A binder for this site on a Bacteroidota N-acetyltransferase faced a mixed chemical problem: covering tyrosine and phenylalanine rings while satisfying the charged side chains, amides and backbone groups around them. Burying a ring is generally favorable, but burying a polar group without a partner is costly.

Target sequence: MDNERIIVQLELSEQRGMFFIEKEGEKIAFMTFRYSDNFHIIVDHTRVNDTYRNKGYAKLLLEHMVNYAKKNQFIIIPVCSFVSYELSHNPDYKNLAKE

Starting nanobody (VHH) sequence: QVQLVESGGGLVQAGGSLRLSCAASGSFRNILLAGWYRQAPGKQREVVATSLIGGPPTYADSVKGRFTISRDNDKNTVDLQMNNLKPEDTADYYCRANIRLSPSDLDLYWGQGTQVTVSS

Co-folded model of the target and the binder:
Amino acid sequence: MDNERIIVQLELSEQRGMFFIEKEGEKIAFMTFRYSDNFHIIVDHTRVNDTYRNKGYAKLLLEHMVNYAKKNQFIIIPVCSFVSYELSHNPDYKNLAKE
Amino acid sequence: QVQLVESGGGLVQAGGSLRLSCAASGSFRNILLAGWYRQAPGKQREVVATSLIGGPPTYADSVKGRFTISRDNDKNTVDLQMNNLKPEDTADYYCRANIRLSPSDLDLYWGQGTQVTVSS
């Protein structure tokens, strides 16, 4: 009956950012990045707490990251293995990544 | 609401200098990342120089040592000093900036461009 809405939030600091999902004050999933020169962003870490795995949260975070990069015309440097795999295997993302 | 306006283009003889200026106006927090691009007739637009807040500038190999990007965060300007100009530098020059509108909102802006012509 209760359809819990999943909200991806963005937290920015001087040269870094984190997309995250929060539940009861705890960041249960997050994806971190930092800005780099030449209009690139480095996506370096993805984490989903074990009890929340297999709910599509990592892919949801990536979707928000990709939309952010498209909006701002950034090229993604995928250091994180999850992001590297997803960007290399989805043709919709092929113009967004640099290896 | 936010606008980028370039100025300083024109005609100059080879070996000369020009200073391009890009002024950001409107309501925003700061300029996170800015750059100058150029496009010569029949060619693709290319990055010339970039400036990340708090970081060192970067340059295209073809302009290293001749061009200098600088920013003034109080005036919200991003300038490109172009020295020892060559005919190959002839192009439309465009300012680009990713501008922080709020703590969690970043957006991309382009200027309309300014023409630089370097005669031999």

All structures and outcomes here were computed rather than measured. Numbering runs sequentially along each chain, without an antibody scheme. Each round modified the running best, and substitutions were carried forward only if they improved on it.

## Round 1: I53S+L106I

Binder Ile53, in CDR2, hydrogen-bonded through its backbone to target Gln15. Leu106, in CDR3, lay against target Tyr35, Tyr68, Asn72 and Phe74. The variant was predicted to bind worse.

Ser53 kept the bond. Ile106 touched target Leu12 and Tyr35 and retained a backbone bond to Asn72, but left Tyr68 and Phe74. Isoleucine's earlier branching may have fitted these rings poorly, though neither substitution was tested alone.

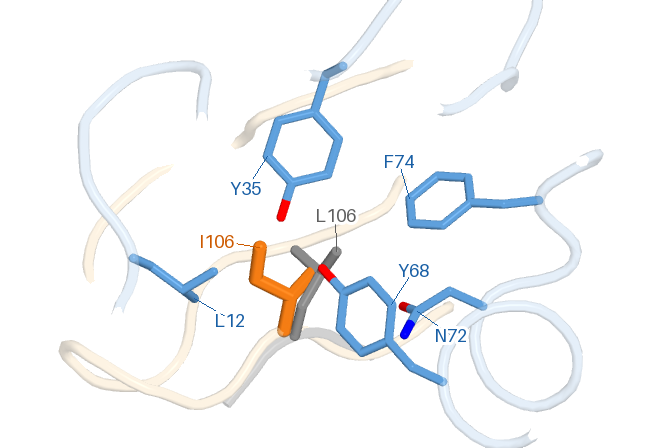
L106I beside target Leu12, Tyr35, Tyr68, Asn72 and Phe74, with the old side chain gray, the new one orange and target residues blue. Throughout, dashed lines are the polar contacts of just the one model drawn; the description keeps to bonds found in a majority of the models.

## Round 2: G55Q

Gly55, in CDR2, only grazed target Gln15. With glutamine, predicted affinity was essentially unchanged. The contact stayed marginal, so the added amide apparently found no useful partner.

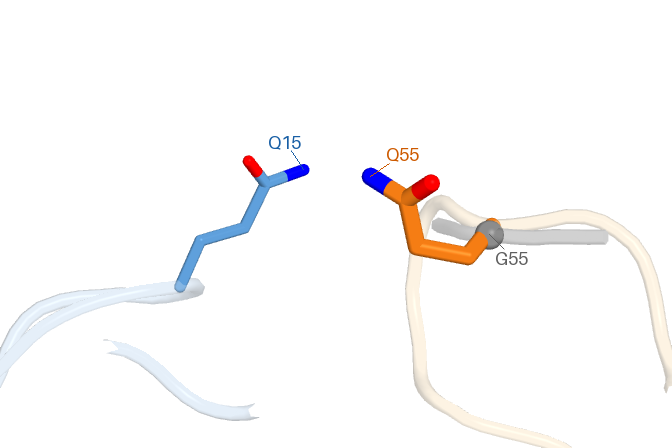
G55Q near target Gln15.

## Round 3: T58N+P103S

Thr58, in CDR2, rested on target Asp37, while Pro103, in CDR3, brushed target Leu12. The pair outperformed the starting design in silico and became the running best.

Asn58 hydrogen-bonded to Asp37 and touched target Asn38, which also gained a bond from binder Thr50. Ser103 formed a backbone-to-backbone hydrogen bond with Leu12. Replacing proline frees a backbone NH and relaxes the loop, plausibly allowing this pairing, but the gain belonged to both substitutions together.

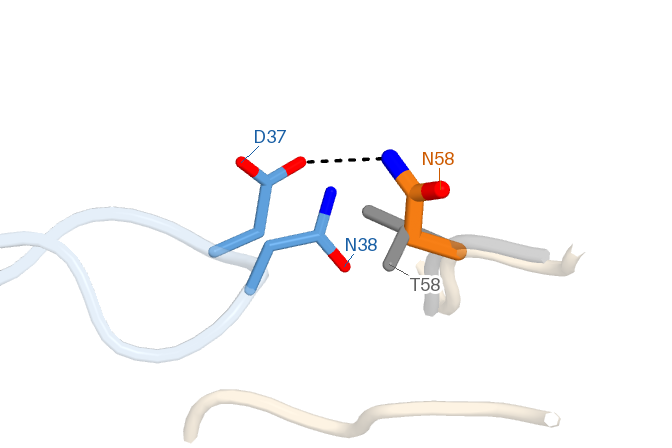
T58N beside target Asp37 and Asn38.

## Round 4: D107N

Asp107, in CDR3, made only glancing contact with target Lys71 and Asn72. The neutral amide left the design less likely to bind, by the model.

Asn107 hydrogen-bonded to Lys71, while binder Thr50 lost its bond to target Asn38. Giving up a negative charge near lysine may have cost more than the new bond returned.

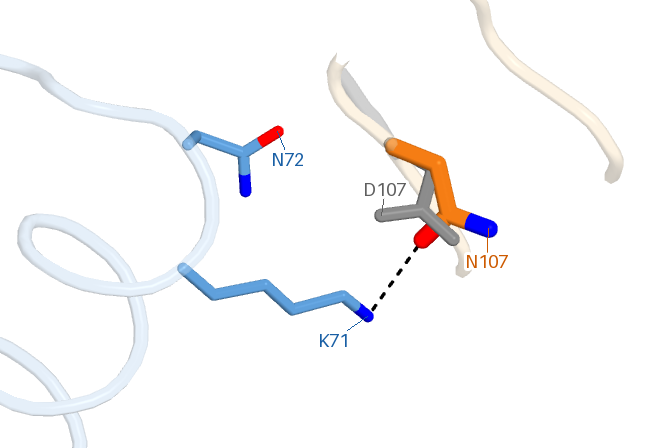
D107N beside target Lys71 and Asn72.

## Round 5: N98D+S102F

In CDR3, Asn98 hydrogen-bonded to both the backbone and side chain of target Asn72 and leaned on Phe74. Binder Ser102 scarcely reached target Leu12. Predicted affinity was far lower.

The variant could not be placed reliably, leaving its contacts unknown. Aspartate lacks asparagine's donor group and phenylalanine needs much more room than serine, so either could have been responsible.

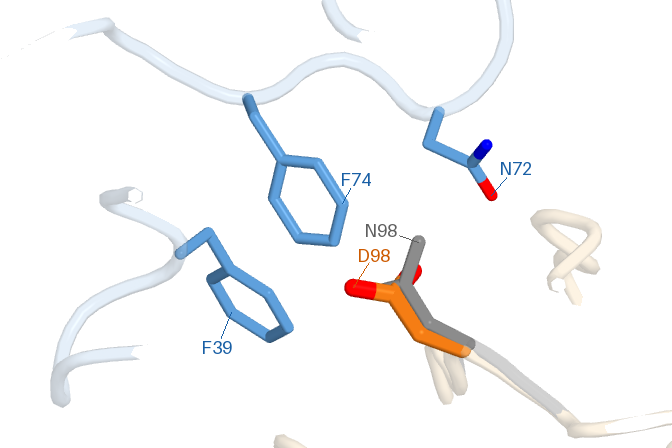
N98D laid onto the earlier design's pose, with target Phe39, Asn72 and Phe74.

## Round 6: L33Y+G35F

In CDR1, Leu33 by now contacted target Tyr35, Phe39 and Phe74, while binder Gly35 lay at the fringe of Phe39. This design was predicted to bind far worse.

No dependable binding arrangement emerged. Two added rings may have overcrowded the target's aromatic patch, although their separate effects were unknown.

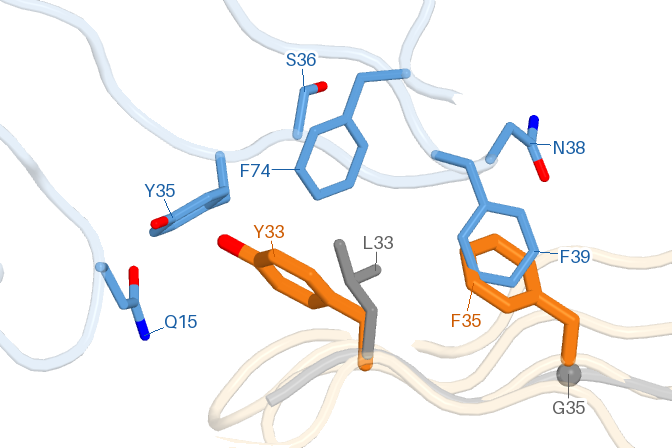
L33Y+G35F laid onto the earlier design's pose, with target Gln15, Tyr35, Ser36, Asn38, Phe39 and Phe74.

## Round 7: R100M

Arg100, in CDR3, hydrogen-bonded to the backbone of target Ser13. Methionine gave higher predicted affinity and joined the running best.

Met100 settled against Ser13. Target Glu14 gained a hydrogen bond from binder Asn30 and contact with Leu32, while binder Ile53 lost its bond to target Gln15. A smaller, uncharged side chain may have let this target loop sit closer to CDR1.

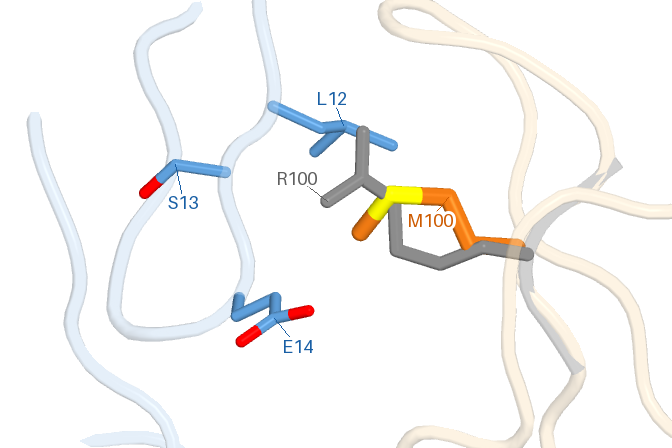
R100M beside target Leu12, Ser13 and Glu14.

## Round 8: L106Q

Binder Leu106 still nestled among target Tyr35, Tyr68, Asn72 and Phe74. The glutamine variant underperformed in silico.

Gln106 hydrogen-bonded to Tyr68 and Asn72 but lost Tyr35 and Phe74. Binder Asn98 also lost one bond to Asn72, and binder Asp105 its salt bridge with target Lys71. The new polar contacts apparently could not make up for these losses.

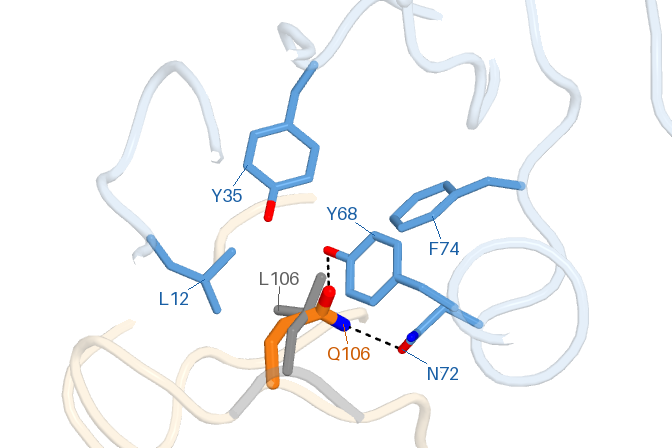
L106Q among target Leu12, Tyr35, Tyr68, Asn72 and Phe74.

## Round 9: N30L+D107N

Asn30, in CDR1, hydrogen-bonded to target Glu14, and binder Asp107 remained barely within reach of target Lys71 and Asn72. The model found the variant about as likely to bind as the running best.

Leu30 rested on Glu14, and Asn107 again bonded to Lys71. Either leucine offset the earlier cost of D107N, or that cost was smaller in this background.

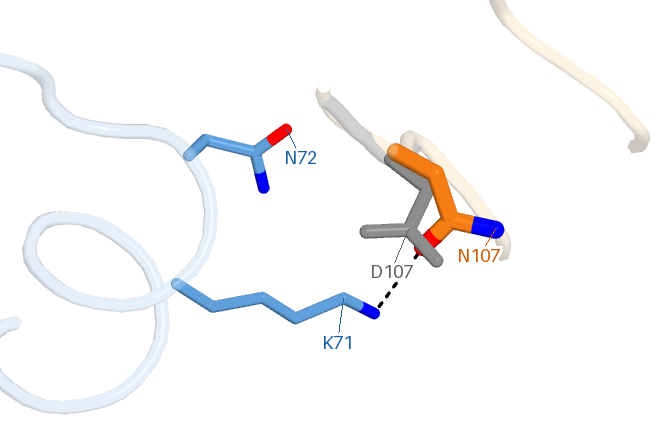
D107N near target Lys71 and Asn72.

## Round 10: S104T

Ser104, in CDR3, skimmed target Leu10 and Leu12. Predicted binding held steady. Threonine made equally little contact, suggesting that its extra methyl group buried little surface.

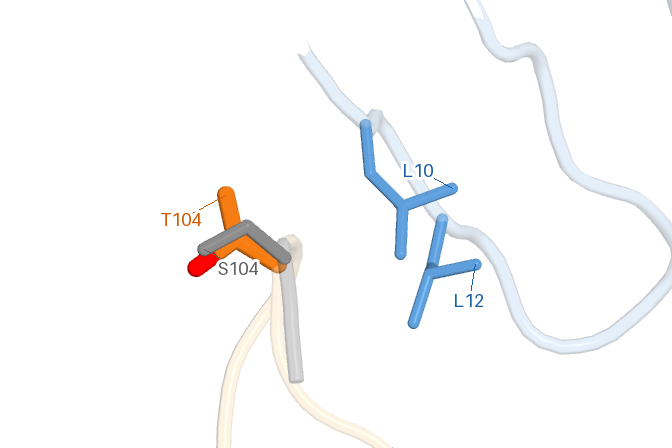
S104T near target Leu10 and Leu12.

## Round 11: L33I

Binder Leu33 lay across target Tyr35, Phe39 and Phe74. Its isomer performed about equally in silico. Ile33 kept all three contacts, so either aliphatic shape seemed to suit these rings.

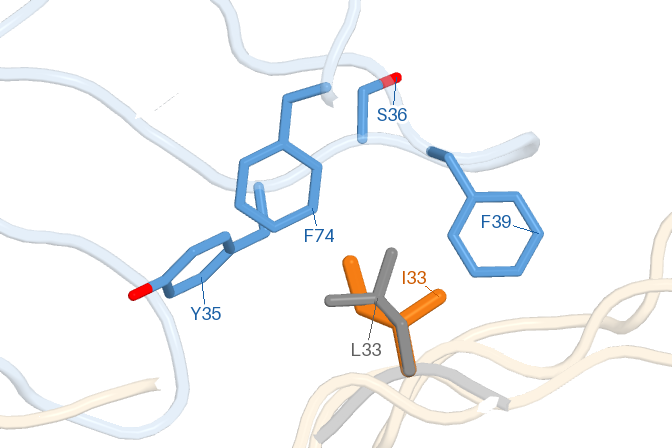
L33I beside target Tyr35, Ser36, Phe39 and Phe74.

## Round 12: L52V

Leu52, in CDR2, touched target Tyr35 and Ser36. Shortening it left predicted affinity about level. Val52 contacted target Asp37 instead, apparently an even trade.

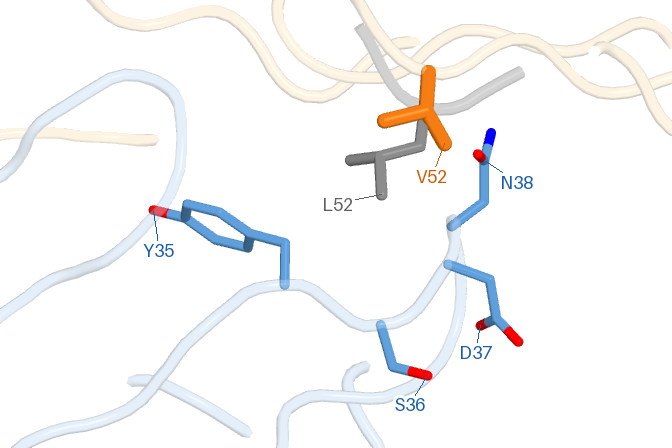
L52V beside target Tyr35, Ser36, Asp37 and Asn38.

## Round 13: N58I

Binder Asn58 hydrogen-bonded to target Asp37. The isoleucine variant was predicted to bind about as well. Ile58 simply lay against Asp37, which suggested that the bond was replaceable, perhaps because water competes for such a carboxylate.

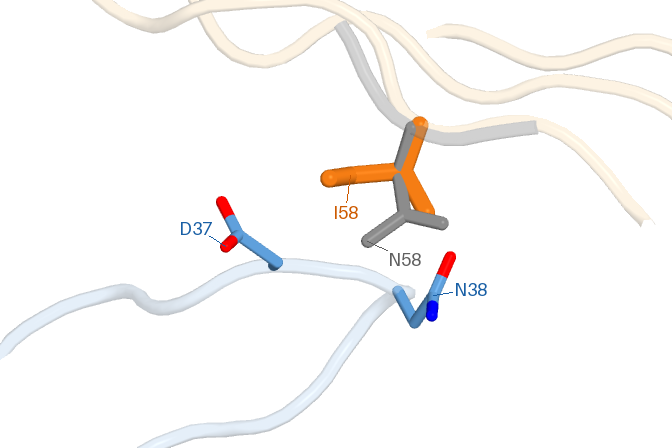
N58I beside target Asp37 and Asn38.

## Round 14: A34M+N98I

Ala34, in CDR1, hardly touched target Phe39, whereas binder Asn98 bonded twice to target Asn72 and contacted Phe74. By the model, binding became far less likely.

The prediction gave no trustworthy placement. Isoleucine could not supply the amide's hydrogen bonds, a possible cause that echoed round 5, but methionine's bulk might also have disturbed the binder.

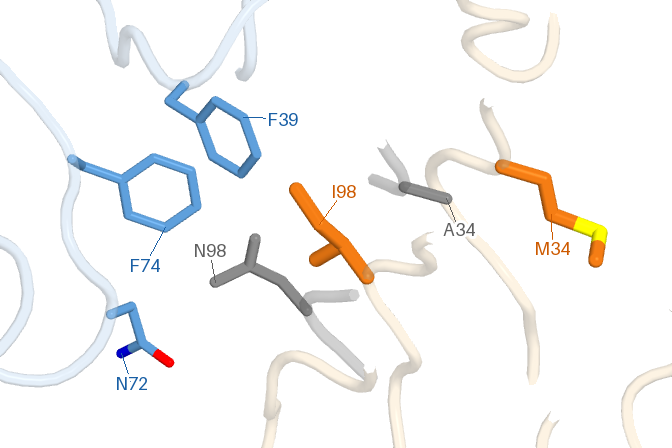
A34M+N98I with target Phe39, Asn72 and Phe74.

## Round 15: N30H+N58H

Binder Asn30 and Asn58 hydrogen-bonded to target Glu14 and Asp37, respectively. Two histidines made no appreciable difference to predicted affinity.

Both bonds gave way to packing, His30 against Glu14 and His58 against target Asn38, while binder Met100 also reached target Leu12. Again, neither bond appeared essential.

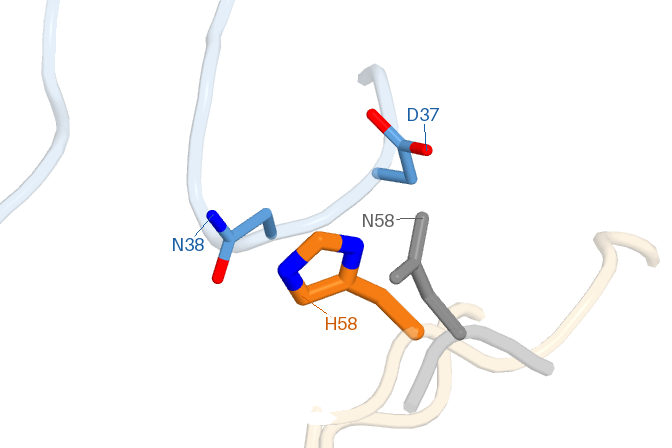
N58H beside target Asp37 and Asn38.

## Round 16: S102D

Binder Ser102 had only a faint contact with target Leu12. With aspartate, the design was predicted to bind far worse.

Asp102 found no stable partner, and three neighboring interactions disappeared: binder Met100 with target Ser13, Ser103 with Leu12, and Asp105 with Lys71. Another negative charge in an already acidic stretch may have reshaped CDR3, illustrating how a residue can matter with almost no contact of its own.

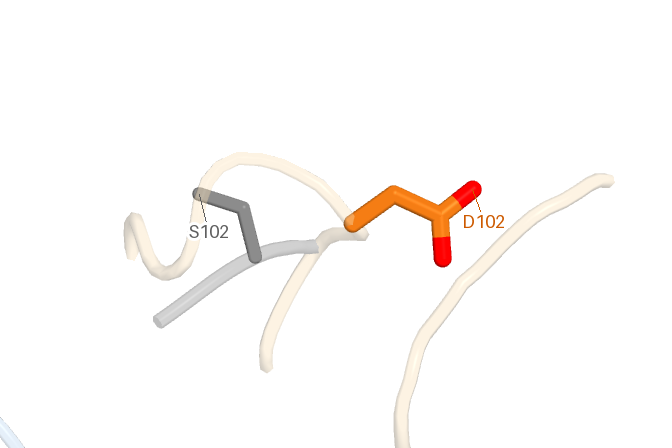
S102D with the old binder laid onto the new pose and no target residue close enough to draw.

## Round 17: S103D+L106F

Binder Ser103 paired with the backbone of target Leu12. Leu106 sat among the target's rings and bonded through its backbone to Asn72. The variant underperformed in silico by a wide margin.

Asp103 preserved the pairing, and Phe106 kept leucine's packing partners and added Leu12. However, its backbone bond to Asn72 vanished, as did the salt bridge from binder Asp105. Extra bulk, extra charge or both may have displaced the loop.

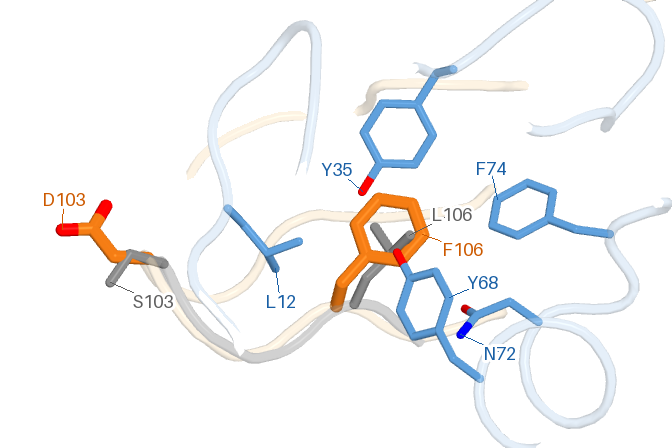
S103D+L106F with target Leu12, Tyr35, Tyr68, Asn72 and Phe74.

## The final design

The overall best came from round 7 and carried T58N+R100M+P103S. It was predicted to bind far better than the start, with moderate confidence in the modelled interface.

Final sequence: QVQLVESGGGLVQAGGSLRLSCAASGSFRNILLAGWYRQAPGKQREVVATSLIGGPPNYADSVKGRFTISRDNDKNTVDLQMNNLKPEDTADYYCRANIMLSSSDLDLYWGQGTQVTVSS

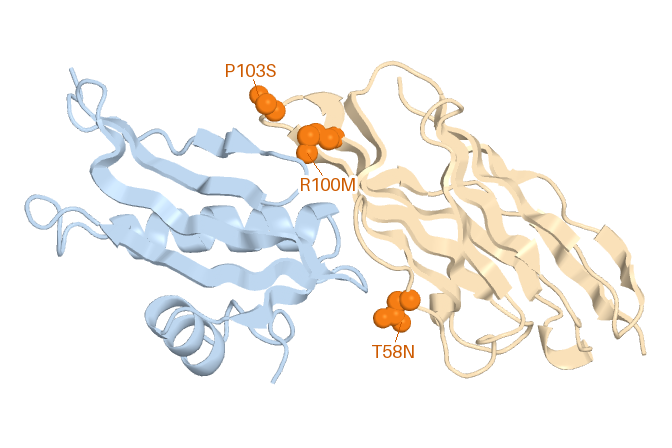
The final complex, with the target pale blue, the binder pale orange and side chains that differ from the start as orange spheres.

## What the predictions favored

The predictions favored medium-sized aliphatic side chains over the target's aromatic patch: leucine at binder position 106, and leucine or isoleucine at 33. Binder Tyr37, Thr50 and Arg96 also covered target Phe39, though they were never varied.

Beside that patch, the best design held target Asn72 through the Asn98 amide, Arg96 and the Leu106 backbone, and paired Asp105 with target Lys71. Along target Leu12 and Ser13, it used methionine at 100, serine at 102 and a backbone able to pair at 103. Binder positions 30, 52, 55, 58 and 104 appeared tolerant of the alternatives tried.

The clearest things to avoid were aspartate at 102, glutamine at 106 and, on its own, asparagine at 107. Paired substitutions also cautioned against replacing Asn98, adding bulk at binder positions 33 to 35, or changing the shape of Leu106. Extra hydrogen bonds did not reliably raise predicted affinity, and every variant that visibly disrupted the CDR3 contacts around target Lys71 and Asn72 fared worse in the model.